Interviewer: The target is an acyl-CoA thioesterase from Deinococcus.

Target sequence: MLELVFPKDTNYHGTAFGGWVLSLMDKAASIAAVRHAGGNVVTARMDGVDFHVPIRVGDAVALDAQVVKVGRTSMTIRVDVYREDMPTGEQELATTGYFVFVALDDHNRPRPVPALADGHDTSSAHPDPEARP

Starting minibinder: SKVYRVTVVLELKAKVDDELVNNAASVVLFVLGKYADGLLGDPDIEVKQDGNNAVVTITQIIEIDPADVPLIPDEVPFSFGEKKGTLKFKPEEL

Structure prediction before any mutation:
């Protein structure tokens, strides 16, 4: 997911702007969770957030969301937010967050999720070849 | 739903600035917004800095179904550059 930081996104002091970034991360995480579960999911919790580098007006943000751990009914999604310097295209990791989702059945009850593939996940997405748990 | 005061304490072995405090508050409001029916008013933020030890206290009033209060995490790990701490949430019914 690629988003541009516009002046209106900074009309709120830092508190509101940080909330905007967190909302994008949650959306990206929910998409990854739905794709893995093959159905409805619900957010169970957020497991932490690391702010590495500030994001400024004029930056683009690119989000990478990846399922890094599965329980019986739960999925932990790592979301990395990269800031991109628009003139150069250079990217820097700005924020990392971990989000836990629970898969639901048609009656809104927790249901088992597919395991992470045994040896099938060769890190074909951009992230490090070693998926983090 | 009922009205709760959520007190969130962040202790750091570091000097804190407005940017760190604003990002911490953003996390608090985001977390509470996942579960609350409404966030009532702005957060109250108090910073106590003593050398390289800081305590950031963020207090937010929320409207929430009491059955959902246990969904509020007890703790959320937080870092800002090299400055690391844990946001500790303590809800109290008013």

Designer: All structures and outcomes here are computed, not measured, with each effect judged by comparing predicted interfaces.

Interviewer: The first trial changes the binder's Y to H at position 35 and S to A at position 79. Is it predicted to lose affinity?

Designer: No, it gains predicted affinity and becomes the working design. In the first helix, Y35 hydrogen-bonds to the target's A44 backbone, whereas H35 only grazes that area. In the fifth strand, A79 keeps the backbone bonds to the target's V49 and F51 and rests against D50 instead of hydrogen-bonding to it. The binder's S26 also loses a bond to the target's T15. These losses don't explain the gain, and neither replacement can be credited alone.

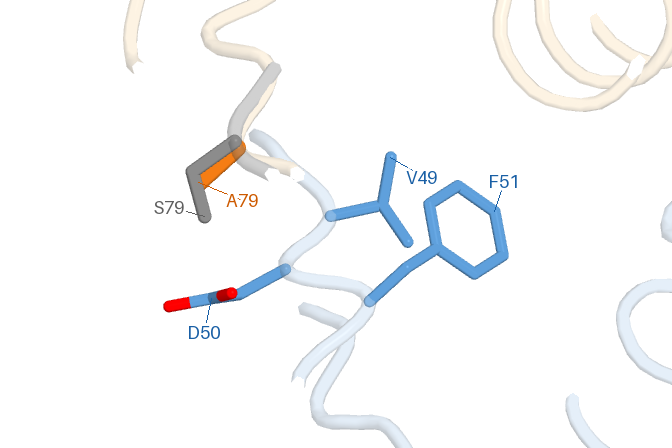
S to A at position 79 near the target's V49, D50 and F51, with the old side chain gray, the new one orange and target residues blue. In every panel, a dashed line is a polar contact in that particular model; the text counts only contacts that most of the models share.

Interviewer: Do E to Y at position 19 and V to E at position 27 improve predicted binding?

Designer: No, they're a large step backward, leaving no reliable model of the complex. Both are in the helix, where E19 forms a salt bridge with the target's R56 and V27 sits against its L22, V49 and F51. Losing the charge pair could hurt, as could pushing a charge into that oily patch.

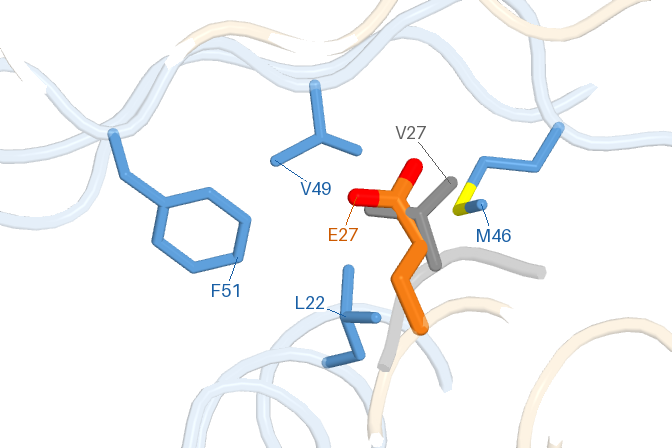
V to E at position 27, with the target's L22, M46, V49 and F51.

Interviewer: What's the predicted verdict on H to M at position 35 with V to Y at position 76: help, hindrance or neither?

Designer: A major hindrance, and the binder's placement becomes uncertain. H35 makes little contact to begin with, while V76, in the strand, leans on the target's M46. Tyrosine may be too bulky there, though methionine could also contribute.

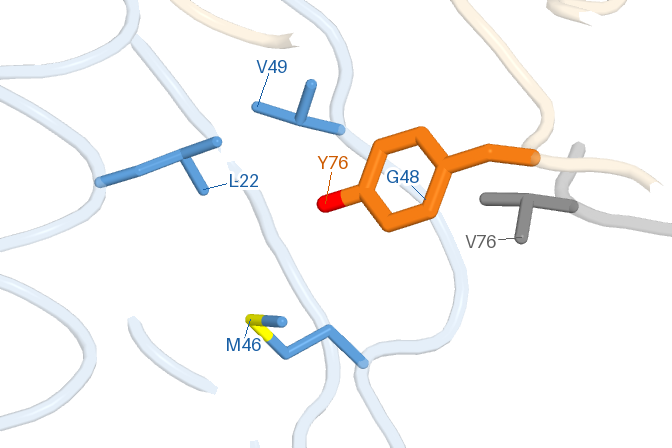
V to Y at position 76, with the target's L22, M46, G48 and V49.

Interviewer: Does F to H at position 80 cost predicted affinity?

Designer: No, the model shows a gain, so H80 joins the working design. At this strand position, phenylalanine packs against the target's F51, while the smaller, more polar histidine hardly reaches it. That packing seems dispensable, but the contacts don't explain the improvement.

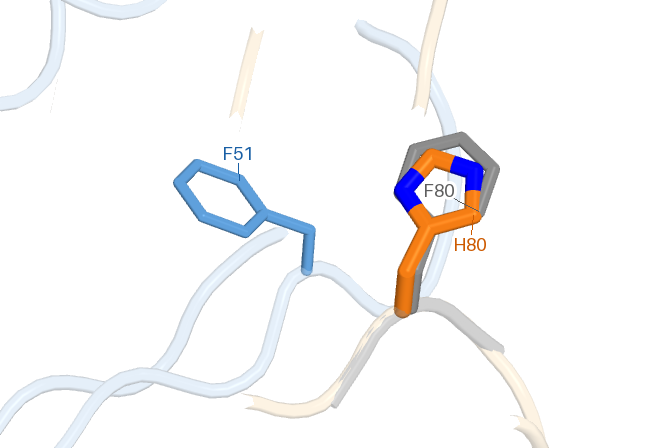
F to H at position 80, with the target's F51.

Interviewer: Is V to W at position 31 expected to beat the working design?

Designer: No, it's predicted to be much worse, with no dependable binding arrangement. V31, in the helix, only brushes the target's M46. Light contact needn't mean spare room, and tryptophan's double ring probably doesn't fit.

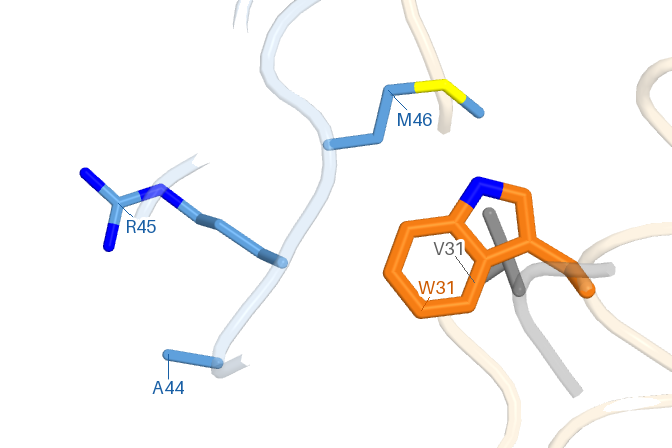
V to W at position 31, with the target's A44, R45 and M46.

Interviewer: Does the model call D to E at position 18 a help or a hindrance?

Designer: Neither, really, so D18 stays. This helix residue skims the target's Y12 and H13, and the longer glutamate finds no lasting partner. The binder's N22 gains contact with the target's G14, and its S26 regains the bond to T15, without a net benefit.

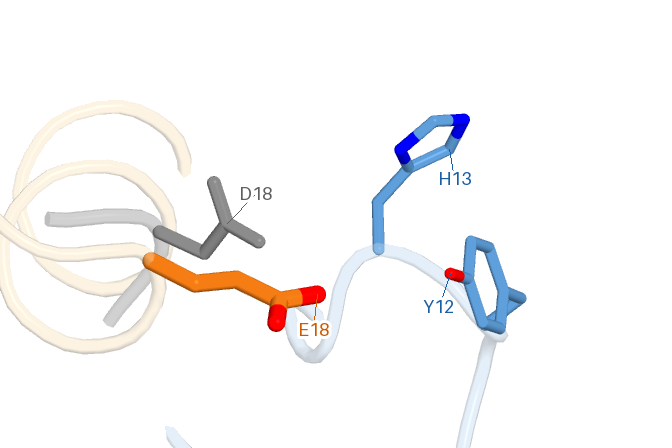
D to E at position 18, with the target's Y12 and H13.

Interviewer: Is predicted affinity lost with N to D at position 23 and F to I at position 30?

Designer: Yes, a great deal, and the complex can't be modelled with confidence. In the helix, N23 lies against the target's F51, and F30 spans its L22, D26, M46 and F99. Isoleucine probably can't cover the same surface, and aspartate would put a charge beside an aromatic ring. Either could be responsible.

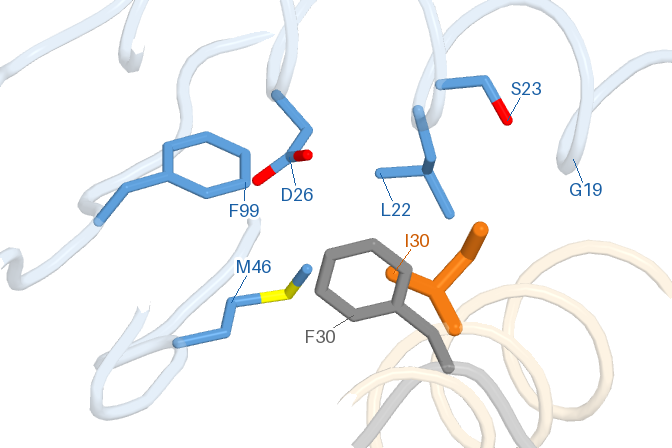
F to I at position 30, with the target's G19, L22, S23, D26, M46 and F99.

Interviewer: Are F to L at position 30 and A to M at position 79 a predicted improvement?

Designer: No, they're a big setback. L30 still touches the target's L22 and M46 but misses D26 and F99, and the binder's V27 loses contact with L22. M79 keeps alanine's contacts. That points toward the missing ring, although this pair can't isolate it.

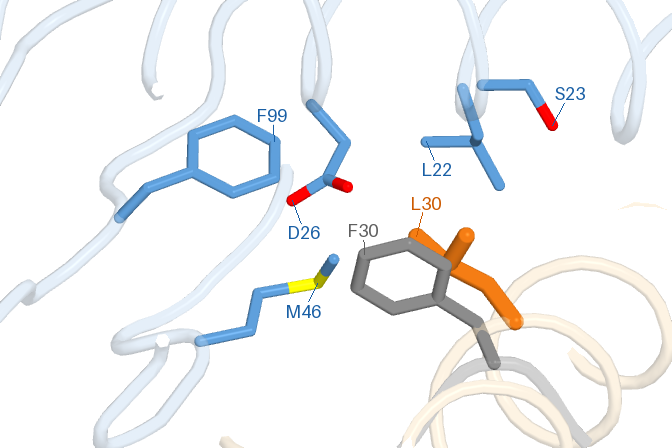
F to L at position 30, with the target's L22, S23, D26, M46 and F99.

Interviewer: What's the computed verdict on V to L at position 27?

Designer: A hindrance. Leucine keeps the target's L22 and V49 but trades F51 for M46. The binder's K34 gains a hydrogen bond to the target's T43, yet its F30 loses the target's F99. The longer side chain may be disturbing the helix's fit.

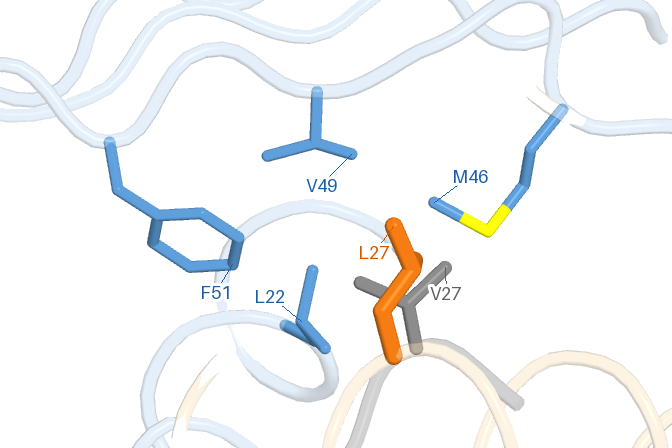
V to L at position 27, with the target's L22, M46, V49 and F51.

Interviewer: Do D to H at position 18 and A to L at position 79 weaken predicted binding?

Designer: Yes, sharply. H18 gives up aspartate's faint contacts, while L79 retains the backbone bonds and the packing on the target's D50. So little changes that the contacts can't account for the drop.

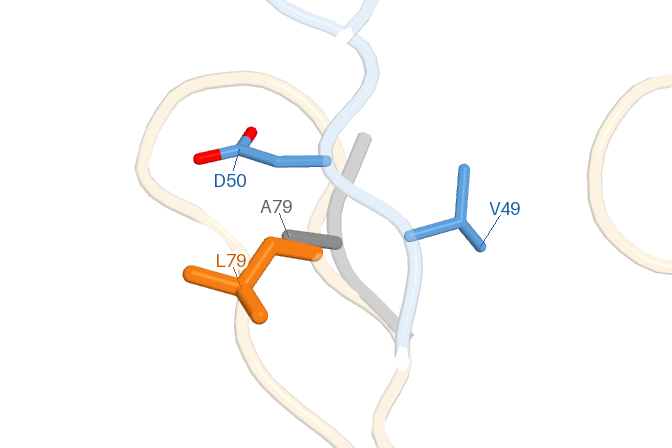
A to L at position 79, with the target's V49 and D50.

Interviewer: Does S to L at position 26 improve on the working design?

Designer: No, it's a predicted step backward. In the helix, S26 nestles against the target's G18 and hydrogen-bonds to the G19 backbone. Leucine touches T15 and G18, but its side chain can't make that bond. The binder's V27 also loses the target's L22, though K34 bonds to T43. A small polar residue seems better suited to this glycine-lined spot.

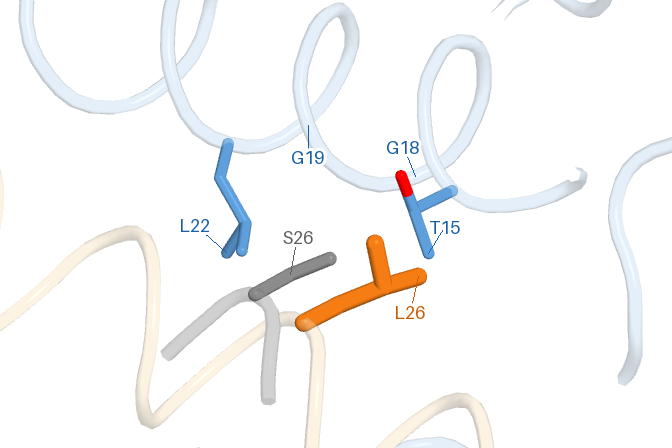
S to L at position 26, with the target's T15, G18, G19 and L22.

Interviewer: Are V to A at position 76 and A to V at position 79 predicted to help or hinder?

Designer: They hinder severely, and no convincing complex emerges. A76 would offer the target's M46 less surface, while branched V79 might crowd the pairing with its V49 and F51. Every trial enlarging A79 fares poorly, but always alongside another replacement.

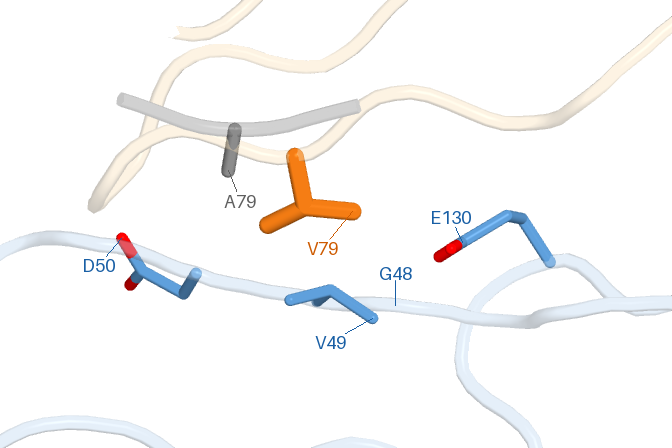
A to V at position 79, with the target's G48, V49, D50 and E130.

Interviewer: Do K to L at position 34 and P to K at position 77 lose affinity in the model?

Designer: No, predicted affinity rises, and both enter the working design. In the helix, L34 gives up lysine's salt bridge with the target's D26 and packs against R45 as well as T43. In the strand, P77 packs on the target's D47 and G48 and makes a backbone bond to V49, whereas K77 makes backbone bonds to both D47 and V49. Unlike proline, lysine has a backbone NH to donate, which plausibly extends the pairing. Either replacement could drive the gain, which comes despite the binder's V27 losing the target's L22.

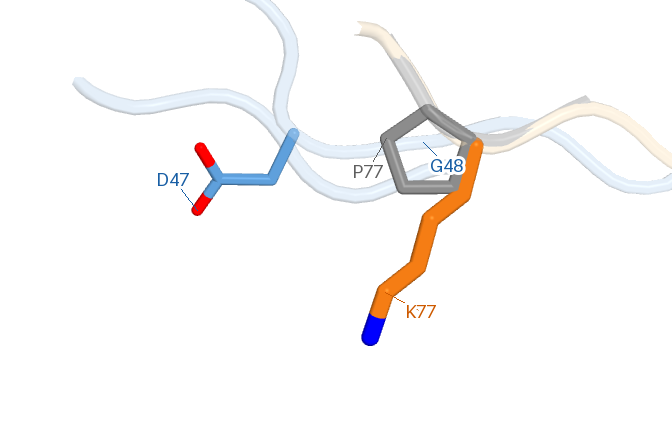
P to K at position 77, with the target's D47 and G48.

Interviewer: Are V to L at position 27 and L to A at position 34 a computed improvement?

Designer: No, they fall far behind. L27 again swaps the target's F51 for M46, while regaining L22, and A34 loses hold of T43 and R45. The binder's F30 exchanges the target's F99 for S23, and its S26 loses the bond to G19. Since L27 is unfavorable alone, we can't tell how much alanine costs.

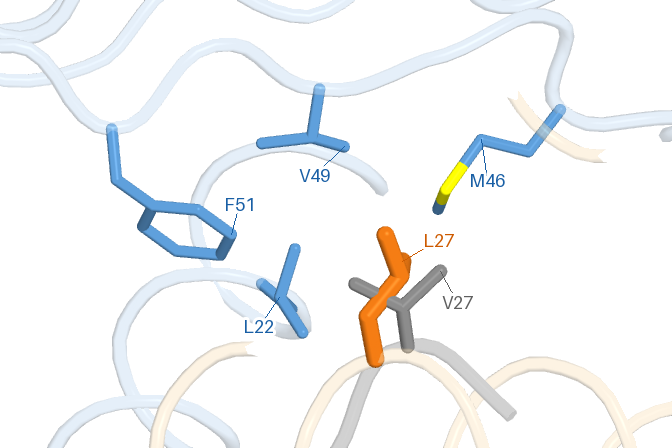
V to L at position 27, with the target's L22, M46, V49 and F51.

Interviewer: And the predicted verdict on V to T at position 27?

Designer: Neither help nor hindrance, so V27 stays. Threonine keeps the target's V49 but not F51. It resembles valine in size and branching, so compact shape may matter more here than the F51 contact itself.

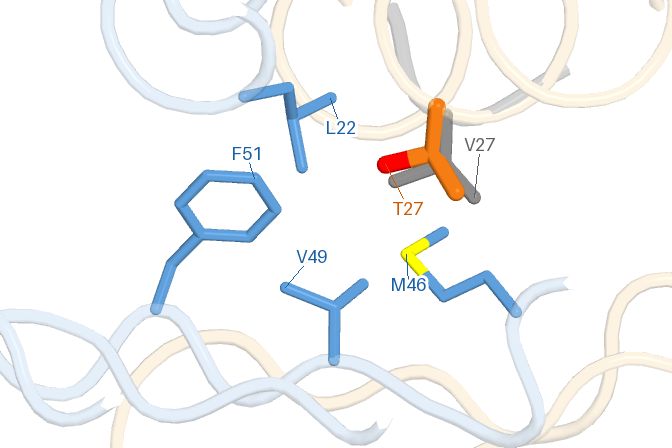
V to T at position 27, with the target's L22, M46, V49 and F51.

Interviewer: Does G to E at position 81 reduce predicted affinity?

Designer: No, it raises it, and E81 joins the working design. Both residues make the same backbone bond to the target's F51 from the loop after the strand. The contacts offer no explanation, though replacing flexible glycine might steady the loop.

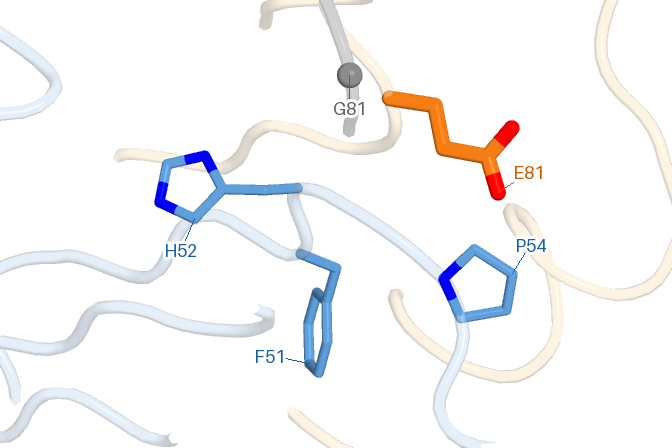
G to E at position 81, with the target's F51, H52 and P54.

Interviewer: Do H to R at position 80 and E to R at position 81 improve predicted binding?

Designer: No, they set it back greatly. R80 packs on the target's F51, which histidine only grazes, and R81 keeps the backbone bond. However, the binder's E19 loses both its contact with the target's T15 and its salt bridge with R56. Two added positive charges may be unwelcome near that pair.

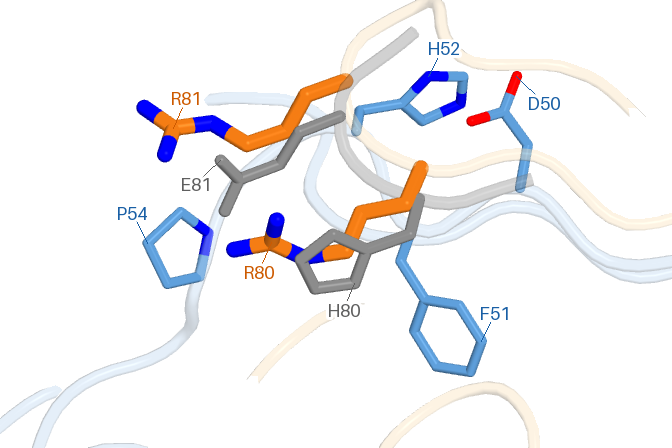
H to R at position 80 and E to R at position 81, with the target's D50, F51, H52 and P54.

Interviewer: Which design comes out best overall?

Designer: The one carrying L34, H35, K77, A79, H80 and E81. It's predicted to bind far better than the start, with a confidently modelled interface.

Final sequence: SKVYRVTVVLELKAKVDDELVNNAASVVLFVLGLHADGLLGDPDIEVKQDGNNAVVTITQIIEIDPADVPLIPDEVKFAHEEKKGTLKFKPEEL

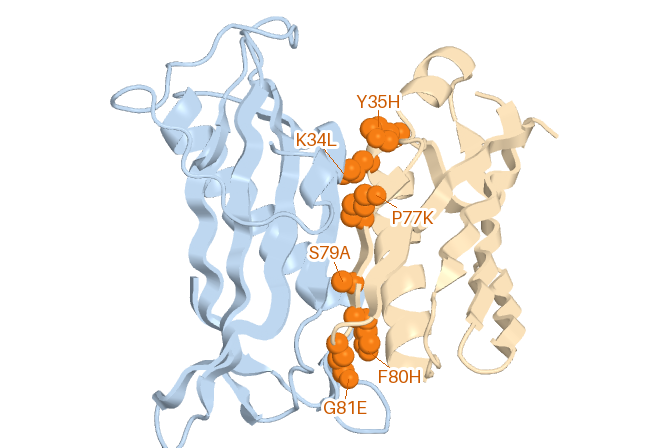
The whole final complex, with the target pale blue, the binder pale orange and side chains that differ from the start as orange spheres.

Interviewer: What does this target want from a binder?

Designer: The predictions favor a helix and a strand working together. Binder positions 77, 79 and 81 make backbone bonds along the target's D47, V49 and F51, with F78 against F51. The favored residues are a non-proline at 77, a small one at 79, histidine at 80 and glutamate at 81, though only the last two changes are tested alone.

On the helix, the predictions favor aromatic F30 across the target's L22, M46 and F99, compact valine or threonine at 27, and small polar S26 against the target's glycines. In the final model, the binder's E19 pairs with R56, N23 rests on F51, L34 packs on T43 and R45, and H35 bonds to the A44 backbone.

They argue against leucine at 26 or 27 and tryptophan at 31. Less certainly, because the evidence comes from paired replacements, they also discourage charge at 27, losing the ring at 30, replacing V76, enlarging A79 and putting arginines at 80 and 81.